Biochemist: Which surface does this nanobody cover? Its target is a peptidase M15A C-terminal domain-containing protein from Pseudomonadota.

Target sequence: MNLKLSFHPEFCQDTLCHSDTALRCGLDNSCPPELLDNLGRLSALLGDIHRSLNICTGALKVNSGFRAEALNEKVGGVPNSQHCVGLAADVVCPEFGSPYDLALAIAQLPCEFDQLILEFGKWVHVSAAPLGQTPRRECLSIFSKDEGYLEGIVKR

Starting nanobody: QVQLQESGGGLVQAGGSLRLSCAASGTTVSKHRMGWYRQAPGKEREFVATIQYLDYANYADSVKGRFTISRDNAKNTVYLQMNSLKPEDTAVYYCAVRKLLRGYYPDEFSYWGQGTQVTVSS

A model of the two together, with the target as the first chain:
């Protein structure tokens, strides 16, 4: 059986791989062919969220999607980041509400996210599970490195 | 220091019910991912259930529909309601608190209780 995932028009490769930091630093942030199935799974997840929350075209903004390893290091990303395998995106939607409002709404959807993290009160990190793994639906918040991760979508 | 204390185990006939409890200290159950695992004699410890934010619960296929995980934040306690018990459910049941990590990692619980024995007779 051949698993071919089409990209959601709002969350295409260009959108998911775009990085202003990579452009400024001369880093290649193209998604390798072996990760395109992952990126397609991420695109489908973002499309499900976009549809389920009735978000207007263009309003769910992807601040960061796929990160090549060099880019991930440049932006201070964690080891084993799901961004590096094309399964995670950092999103905001000011039209919908605050990052807290967005994260809380996504947490209540039946969609198959792996992790949903309210980060620093400023954006929502959402990830898909790799093929063959059950999505964890894990909801976390982080407001500082010192405090670390808290379970749930926490209002600050 | 996180400490977990299980209770509610015992001997029950097949088809019966038990309710396990796990009282936590040194943490709050609403701010950590809590889970139940079990280990039959000579077997590896296996996943049973977890509960997390908004009371979203996840179950092993072998117990889905028969077991229900829940929590009481005021008592800092997590429960496992076990119905329609089978002899195959016989095991020591462990409560665990999972580390909160971002990204890919094995699910690895950091703190475990002492366990409570559940024995289901034919």
């Amino acid at each position: 059986m051949n698993l071919k995932l089409s990209f959601h028009p709002e969350f295409c490769q260009d959108t998911l791989c775009h990085s202003d930091t990579a452009l400024r630093c001369g880093l290649d942030n193209s998604c390798p062919p072996e990760l395109l199935d992952n990126l397609g799974r991420l695109s489908a997840l973002l499309g499900d969220i976009h549809r389920s929350l009735n978000i207007c075209t263009g309003a769910l903004k992807v601040n960061s999607g796929f990160r090549a390893e060099a880019l991930n290091e440049k932006v201070g990303g964690v080891p084993n980041s799901q961004h590096c395998v094309g399964l995670a995106a950092d999103v905001v939607c000011p039209e919908f509400g605050s990052p807290y409002d967005l994260a809380l709404a996504i947490a209540q959807l039946p969609c198959e996210f792996d992790q949903l993290i309210l980060e620093f009160g400023k954006w929502v990190h959402v990830s898909a599970a790799p093929l063959g793994q059950t999505p964890r639906r894990e909801c976390l918040s982080i407001f500082s490195k010192d405090e670390g991760y808290l379970e749930g979508i926490v209002k600050r | 220091q996180v400490q977990l204390q299980e209770s509610g185990g015992g001997l029950v006939q097949a088809g019966g019910s038990l309710r396990l409890s796990c009282a936590a200290s040194g943490t709050t159950v609403s701010k950590h991912r809590m889970g139940w695992y079990r280990q039959a004699p000579g077997k590896e410890r296996e996943f049973v259930a977890t509960i997390q934010y908004l009371d979203y619960a996840n179950y092993a296929d072998s117990v889905k529909g028969r077991f229900t995980i829940s929590r009481d934040n005021a008592k800092n306690t997590v429960y496992l309601q076990m119905n329609s018990l089978k002899p195959e459910d016989t095991a020591v049941y462990y409560c665990a608190v999972r580390k909160l990590l971002r990204g890919y990692y094995p699910d690895e619980f950091s703190y475990w209780g002492q366990g409570t024995q559940v024995t289901v007779s034919s």

Structural biologist: Mainly a strand and neighbouring loops near the target's C-terminus, where charged Arg136, Arg137, Glu138 and Glu151 mingle with nonpolar side chains. Numbering is sequential along each chain, with no antibody scheme. All structures and binding effects here are computed rather than measured.

Biochemist: Binder Leu54 rests against target Ala107, and binder Gly103 hydrogen-bonds through its backbone to target Gln115 and Arg136. Good or bad for binding: L54N+G103H?

Structural biologist: Very bad, by prediction. No reliable pose emerges. Lost nonpolar contact or crowding by histidine could be responsible.

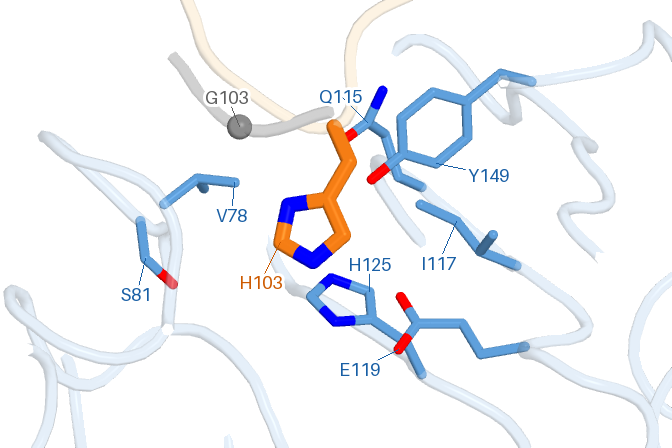
G103H near target Gln115, Ile117 and His125, with the old side chain gray, the new orange and target residues blue. Throughout, dashed lines are the polar contacts of just the one model drawn; the text follows the consensus of the predictions, so the two can differ.

Biochemist: In the binder, Tyr56 lies against target Arg137, Arg98 pairs with target Glu138 near Arg136, and Leu101's backbone bonds to target Gln115. What would you expect Y56E+R98I+L101F to do to binding?

Structural biologist: Probably weaken it greatly. The placement becomes uncertain. Isoleucine cannot keep the salt bridge, but any of the three could contribute.

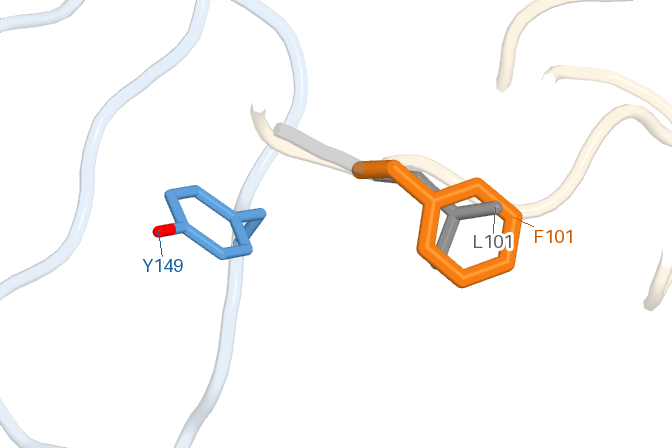
L101F beside target Tyr149.

Biochemist: Binder Leu100 touches target Leu140, Tyr149, Leu150 and Glu151. Does R98D+L100I, which also replaces that arginine, enhance binding?

Structural biologist: No, predicted binding falls sharply, leaving no dependable pose. Aspartate may repel target Glu138, though its effect cannot be separated from isoleucine's.

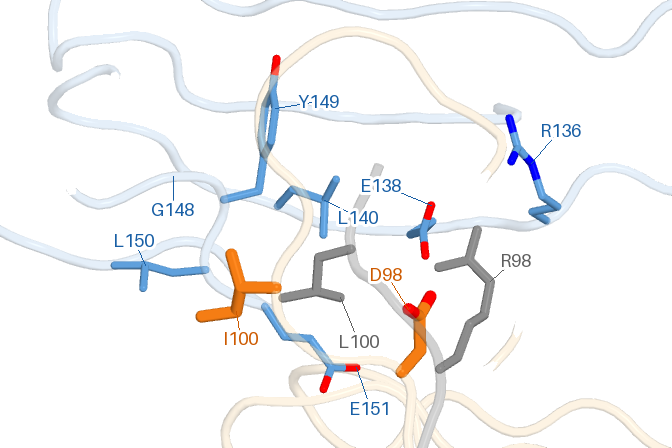
R98D+L100I overlaid on the earlier pose, near target Glu138, Tyr149 and Glu151.

Biochemist: Binder Lys99, in CDR3, has no steady target contact. Gain, loss or no change from K99V?

Structural biologist: A predicted gain, making this the working design. Valine has no steady contact either, but the pose shifts. Binder Arg98 adds a salt bridge to target Glu151, and binder Tyr105 meets target Leu140, which binder Leu100 releases. Binder Leu101 loses its backbone bond, while binder Arg102 leaves the like-charged target Arg67. The benefit seems indirect, perhaps through better charge pairing.

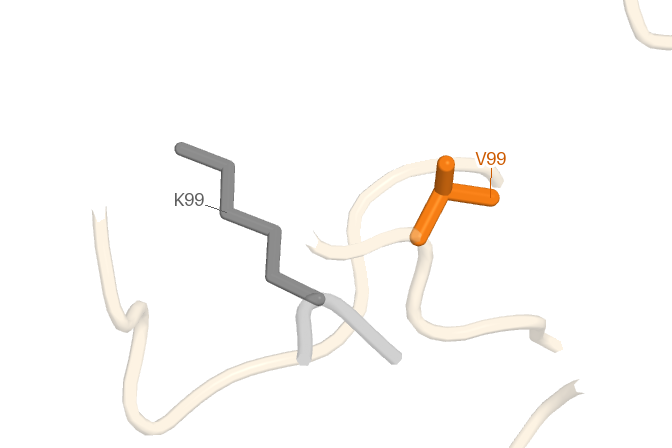
K99V with the old binder overlaid on the new pose and no target residue close enough to draw.

Biochemist: Binder Arg98 now bridges target Glu138 and Glu151. Which direction does affinity move with R98H?

Structural biologist: Steeply downward in the prediction, with no convincing pose. Histidine is shorter and mostly uncharged, so it probably cannot hold both carboxylates.

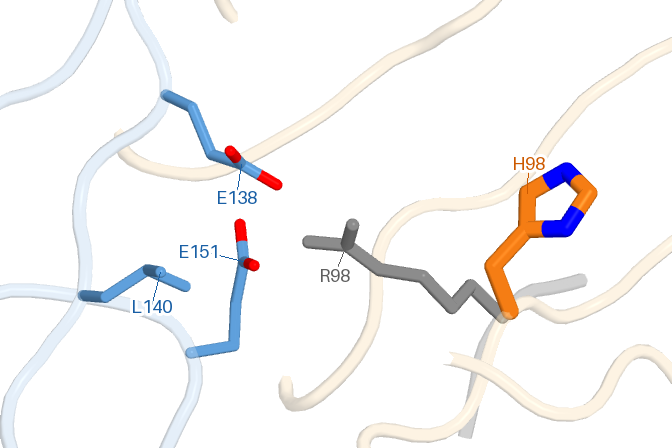
R98H near target Glu138, Leu140 and Glu151.

Biochemist: Binder Tyr53 lies on target Cys139, Gly152 and Ile153, binder Leu100 on target Tyr149 through Glu151, and binder Arg102 grazes target Asp146 and Glu147. Is Y53M+L100I+R102V good or bad?

Structural biologist: Predicted to be very bad. Without a trustworthy pose, I can only suspect that reshaping two packing side chains spoils the fit.

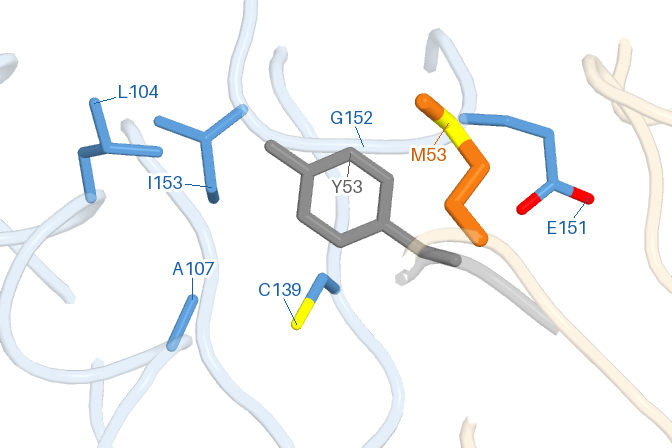
Y53M overlaid on the earlier pose, near target Cys139, Gly152 and Ile153.

Biochemist: Binder Asn58 brushes target Thr134 and Pro135. What do you expect from N58H+R98G+L100F, which also changes the bridging arginine and that packing leucine?

Structural biologist: Probably much weaker binding. No clear pose forms. Glycine forfeits both salt bridges, consistent with R98H, although the other substitutions may also hurt.

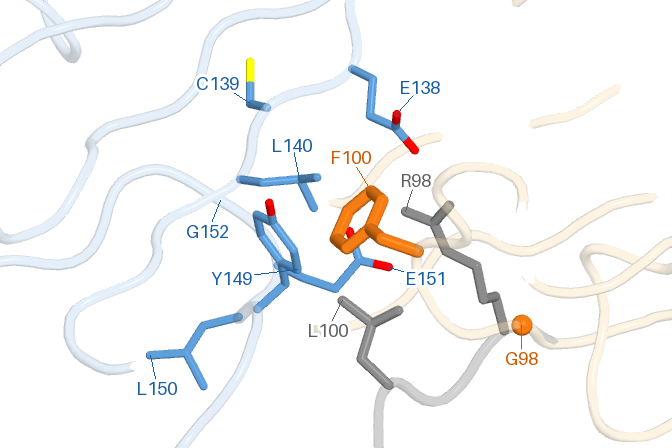
R98G+L100F overlaid on the earlier pose, near target Glu138, Tyr149 and Glu151.

Biochemist: Binder Arg33 pairs with target Glu138. Binder Tyr105 hydrogen-bonds to target Gln115 and Glu138 and lies against Glu138, Leu140 and Tyr149. Does R33K+Y105R enhance binding?

Structural biologist: Yes, as modelled, and both carry forward. Binder Lys33 only skims target Glu138 and Glu151, and binder Arg105 has no steady partner. However, binder Asn58 gains a hydrogen bond to target Arg136's backbone, and binder Pro106 settles against target Leu140. These gains may outweigh the losses, but neither substitution earns separate credit.

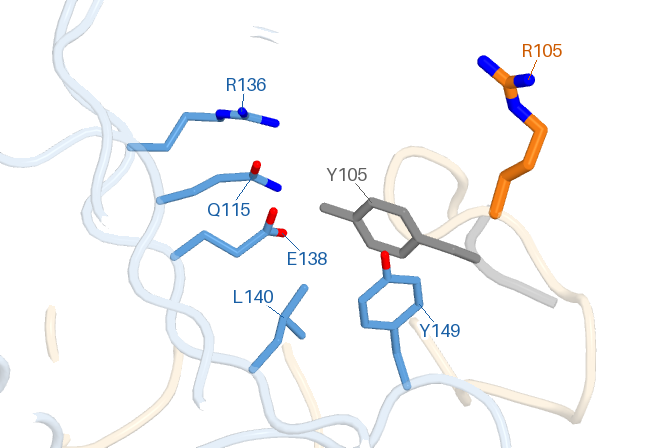
Y105R with target Gln115, Glu138, Leu140 and Tyr149.

Biochemist: Binder Tyr56 still touches target Arg137, while binder Tyr104 and Arg105 lack steady contacts. Gain, loss or no change from Y56H+Y104G+R105Y?

Structural biologist: Essentially no predicted change, so the working design stays. The histidine keeps the packing and hydrogen-bonds to target Arg137, the glycine grazes target Tyr149, and the restored tyrosine finds no steady partner. The new bond may merely replace one to water.

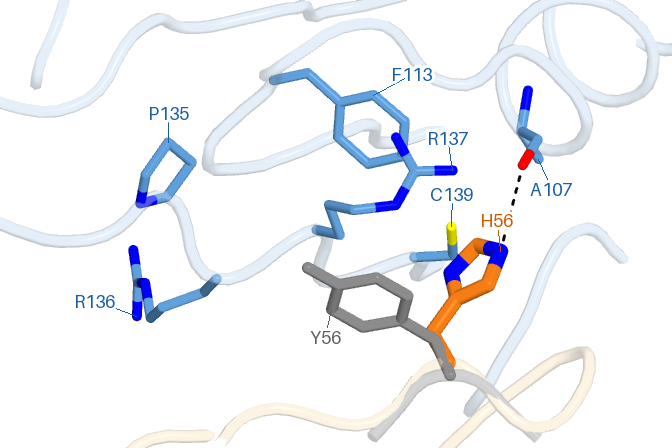
Y56H near target Pro135, Arg136 and Arg137.

Biochemist: Binder Pro106 sits against target Leu140 and Tyr149. Where does affinity move with Y56H+Y104G+P106T, which repeats two of those substitutions?

Structural biologist: Upward, by prediction, and all three join the working design. Binder His56 and Thr106 keep their predecessors' packing, Gly104 has no steady contact, and Arg102 loses its contact with target Asp146. The contacts don't explain the gain. The previous variant points toward threonine, but also differs at binder position 105.

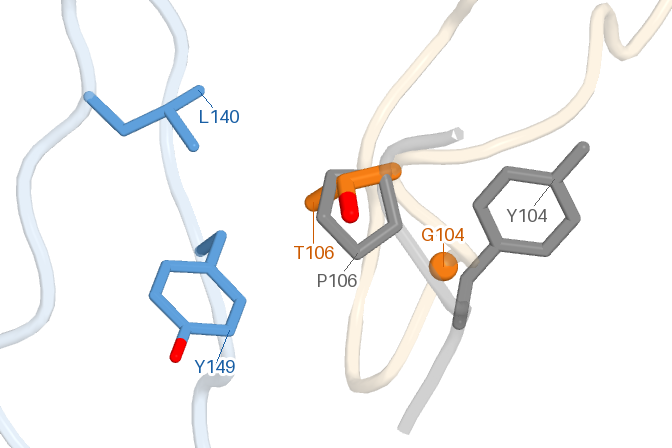
Y104G+P106T near target Leu140 and Tyr149.

Biochemist: Binder Tyr53 still covers target Cys139, Gly152 and Ile153, and binder Leu100 target Tyr149 through Glu151. Good or bad: Y53T+L100F?

Structural biologist: Very bad for computed binding. Threonine touches target Glu151 instead of the tyrosine's patch, phenylalanine trades target Leu150 for Leu140, and binder Leu54 leaves target Ala107. Binder Gln52 gains packing with target Glu138, and binder Thr106 a hydrogen bond to target Gln115, apparently too little compensation.

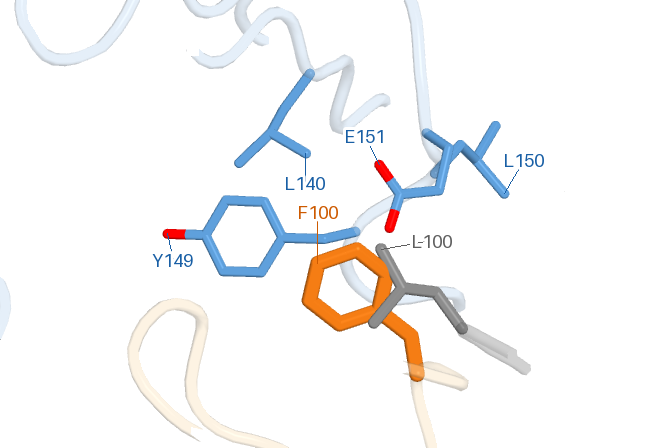
L100F among target Leu140, Tyr149, Leu150 and Glu151.

Biochemist: Binder Phe109 makes no lasting target contact. What should F109M do to binding, if anything?

Structural biologist: Probably nothing, and it isn't kept. Methionine also finds no steady partner, so the target likely senses little difference.

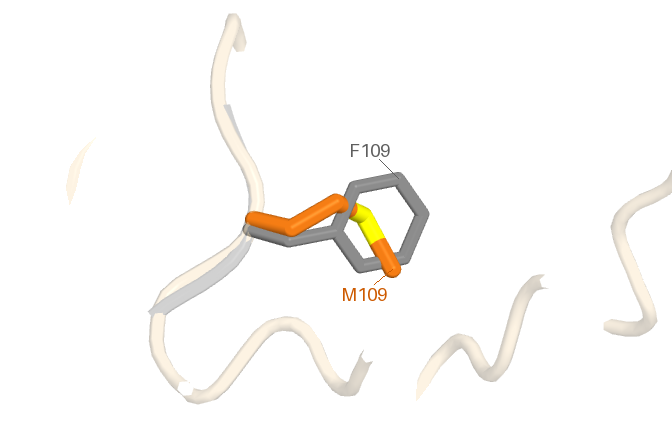
F109M, with no target residue close enough to draw.

Biochemist: Does Y53L alone enhance binding, replacing the ring on target Cys139, Gly152 and Ile153?

Structural biologist: No, it greatly reduces predicted binding. The new leucine contacts target Glu151 instead, and binder Leu54 again loses target Ala107. Being hydrophobic seems insufficient: the ring's reach and flat face may suit a backbone left exposed by glycine.

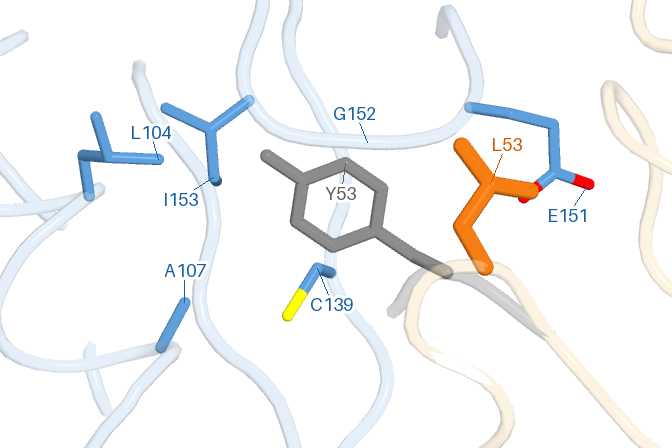
Y53L near target Cys139, Glu151, Gly152 and Ile153.

Biochemist: Binder His56 leans on target Arg137. Gain, loss or no change from the reversion H56Y?

Structural biologist: No appreciable change is predicted, so histidine stays. Tyrosine makes the same contact, suggesting that either ring serves and that histidine did not drive the earlier gain.

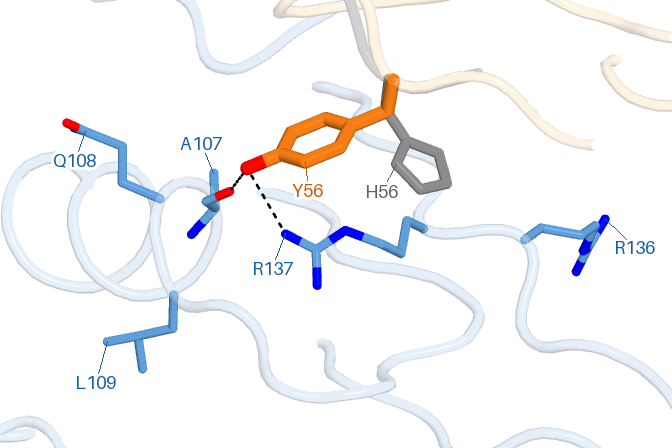
H56Y beside target Arg136 and Arg137.

Biochemist: Which way does affinity move with Y53E, putting an acid where tyrosine meets target Cys139, Gly152 and Ile153?

Structural biologist: Far downward, as modelled. Glutamate retains only target Gly152, and binder Leu54 loses target Ala107 once more. Charge probably suits this patch poorly, but the loss shared with leucine and threonine suggests the missing ring matters most.

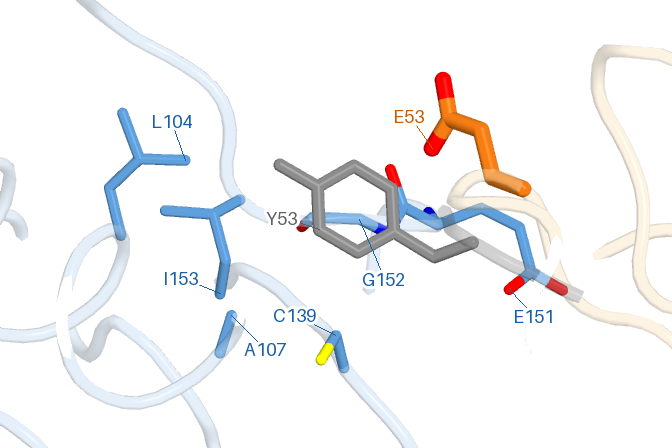
Y53E near target Ala107, Cys139, Gly152 and Ile153.

Biochemist: Which design is best overall?

Structural biologist: The one carrying R33K+Y56H+K99V+Y104G+Y105R+P106T. It is predicted to bind far better than the start, with a confidently modelled interface.

Final sequence: QVQLQESGGGLVQAGGSLRLSCAASGTTVSKHKMGWYRQAPGKEREFVATIQYLDHANYADSVKGRFTISRDNAKNTVYLQMNSLKPEDTAVYYCAVRVLLRGGRTDEFSYWGQGTQVTVSS

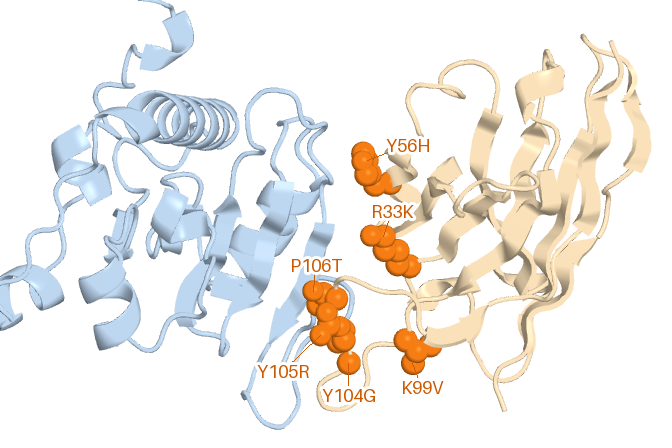
The final complex, with the target pale blue, the binder pale orange and side chains differing from the start as orange spheres.

Biochemist: So what does this target want from a binder?

Structural biologist: The predictions favor positive charge facing its glutamates: binder Arg98 pairs with target Glu138 and Glu151, and binder Lys33 also reaches target Glu138 in the final model. They favor tyrosine at binder position 53, covering target Cys139, Gly152 and Ile153 and apparently holding binder Leu54 against target Ala107. Single substitutions support binder Arg98 and Tyr53 most directly.

Around them, polar binder Gln52 and Asn58 hydrogen-bond to the backbone of the target's Arg136 loop, and histidine or tyrosine at binder position 56 lies against target Arg137. Binder Leu100 covers target Tyr149 through Glu151, and compact binder Thr106 meets target Leu140 and Tyr149. Positions without contacts can matter too, as K99V shows.

The predictions argue against shorter, neutral or acidic replacements for binder Arg98 and nonaromatic ones for Tyr53. They also suggest caution with isoleucine or phenylalanine at binder position 100, though those appear only alongside other substitutions.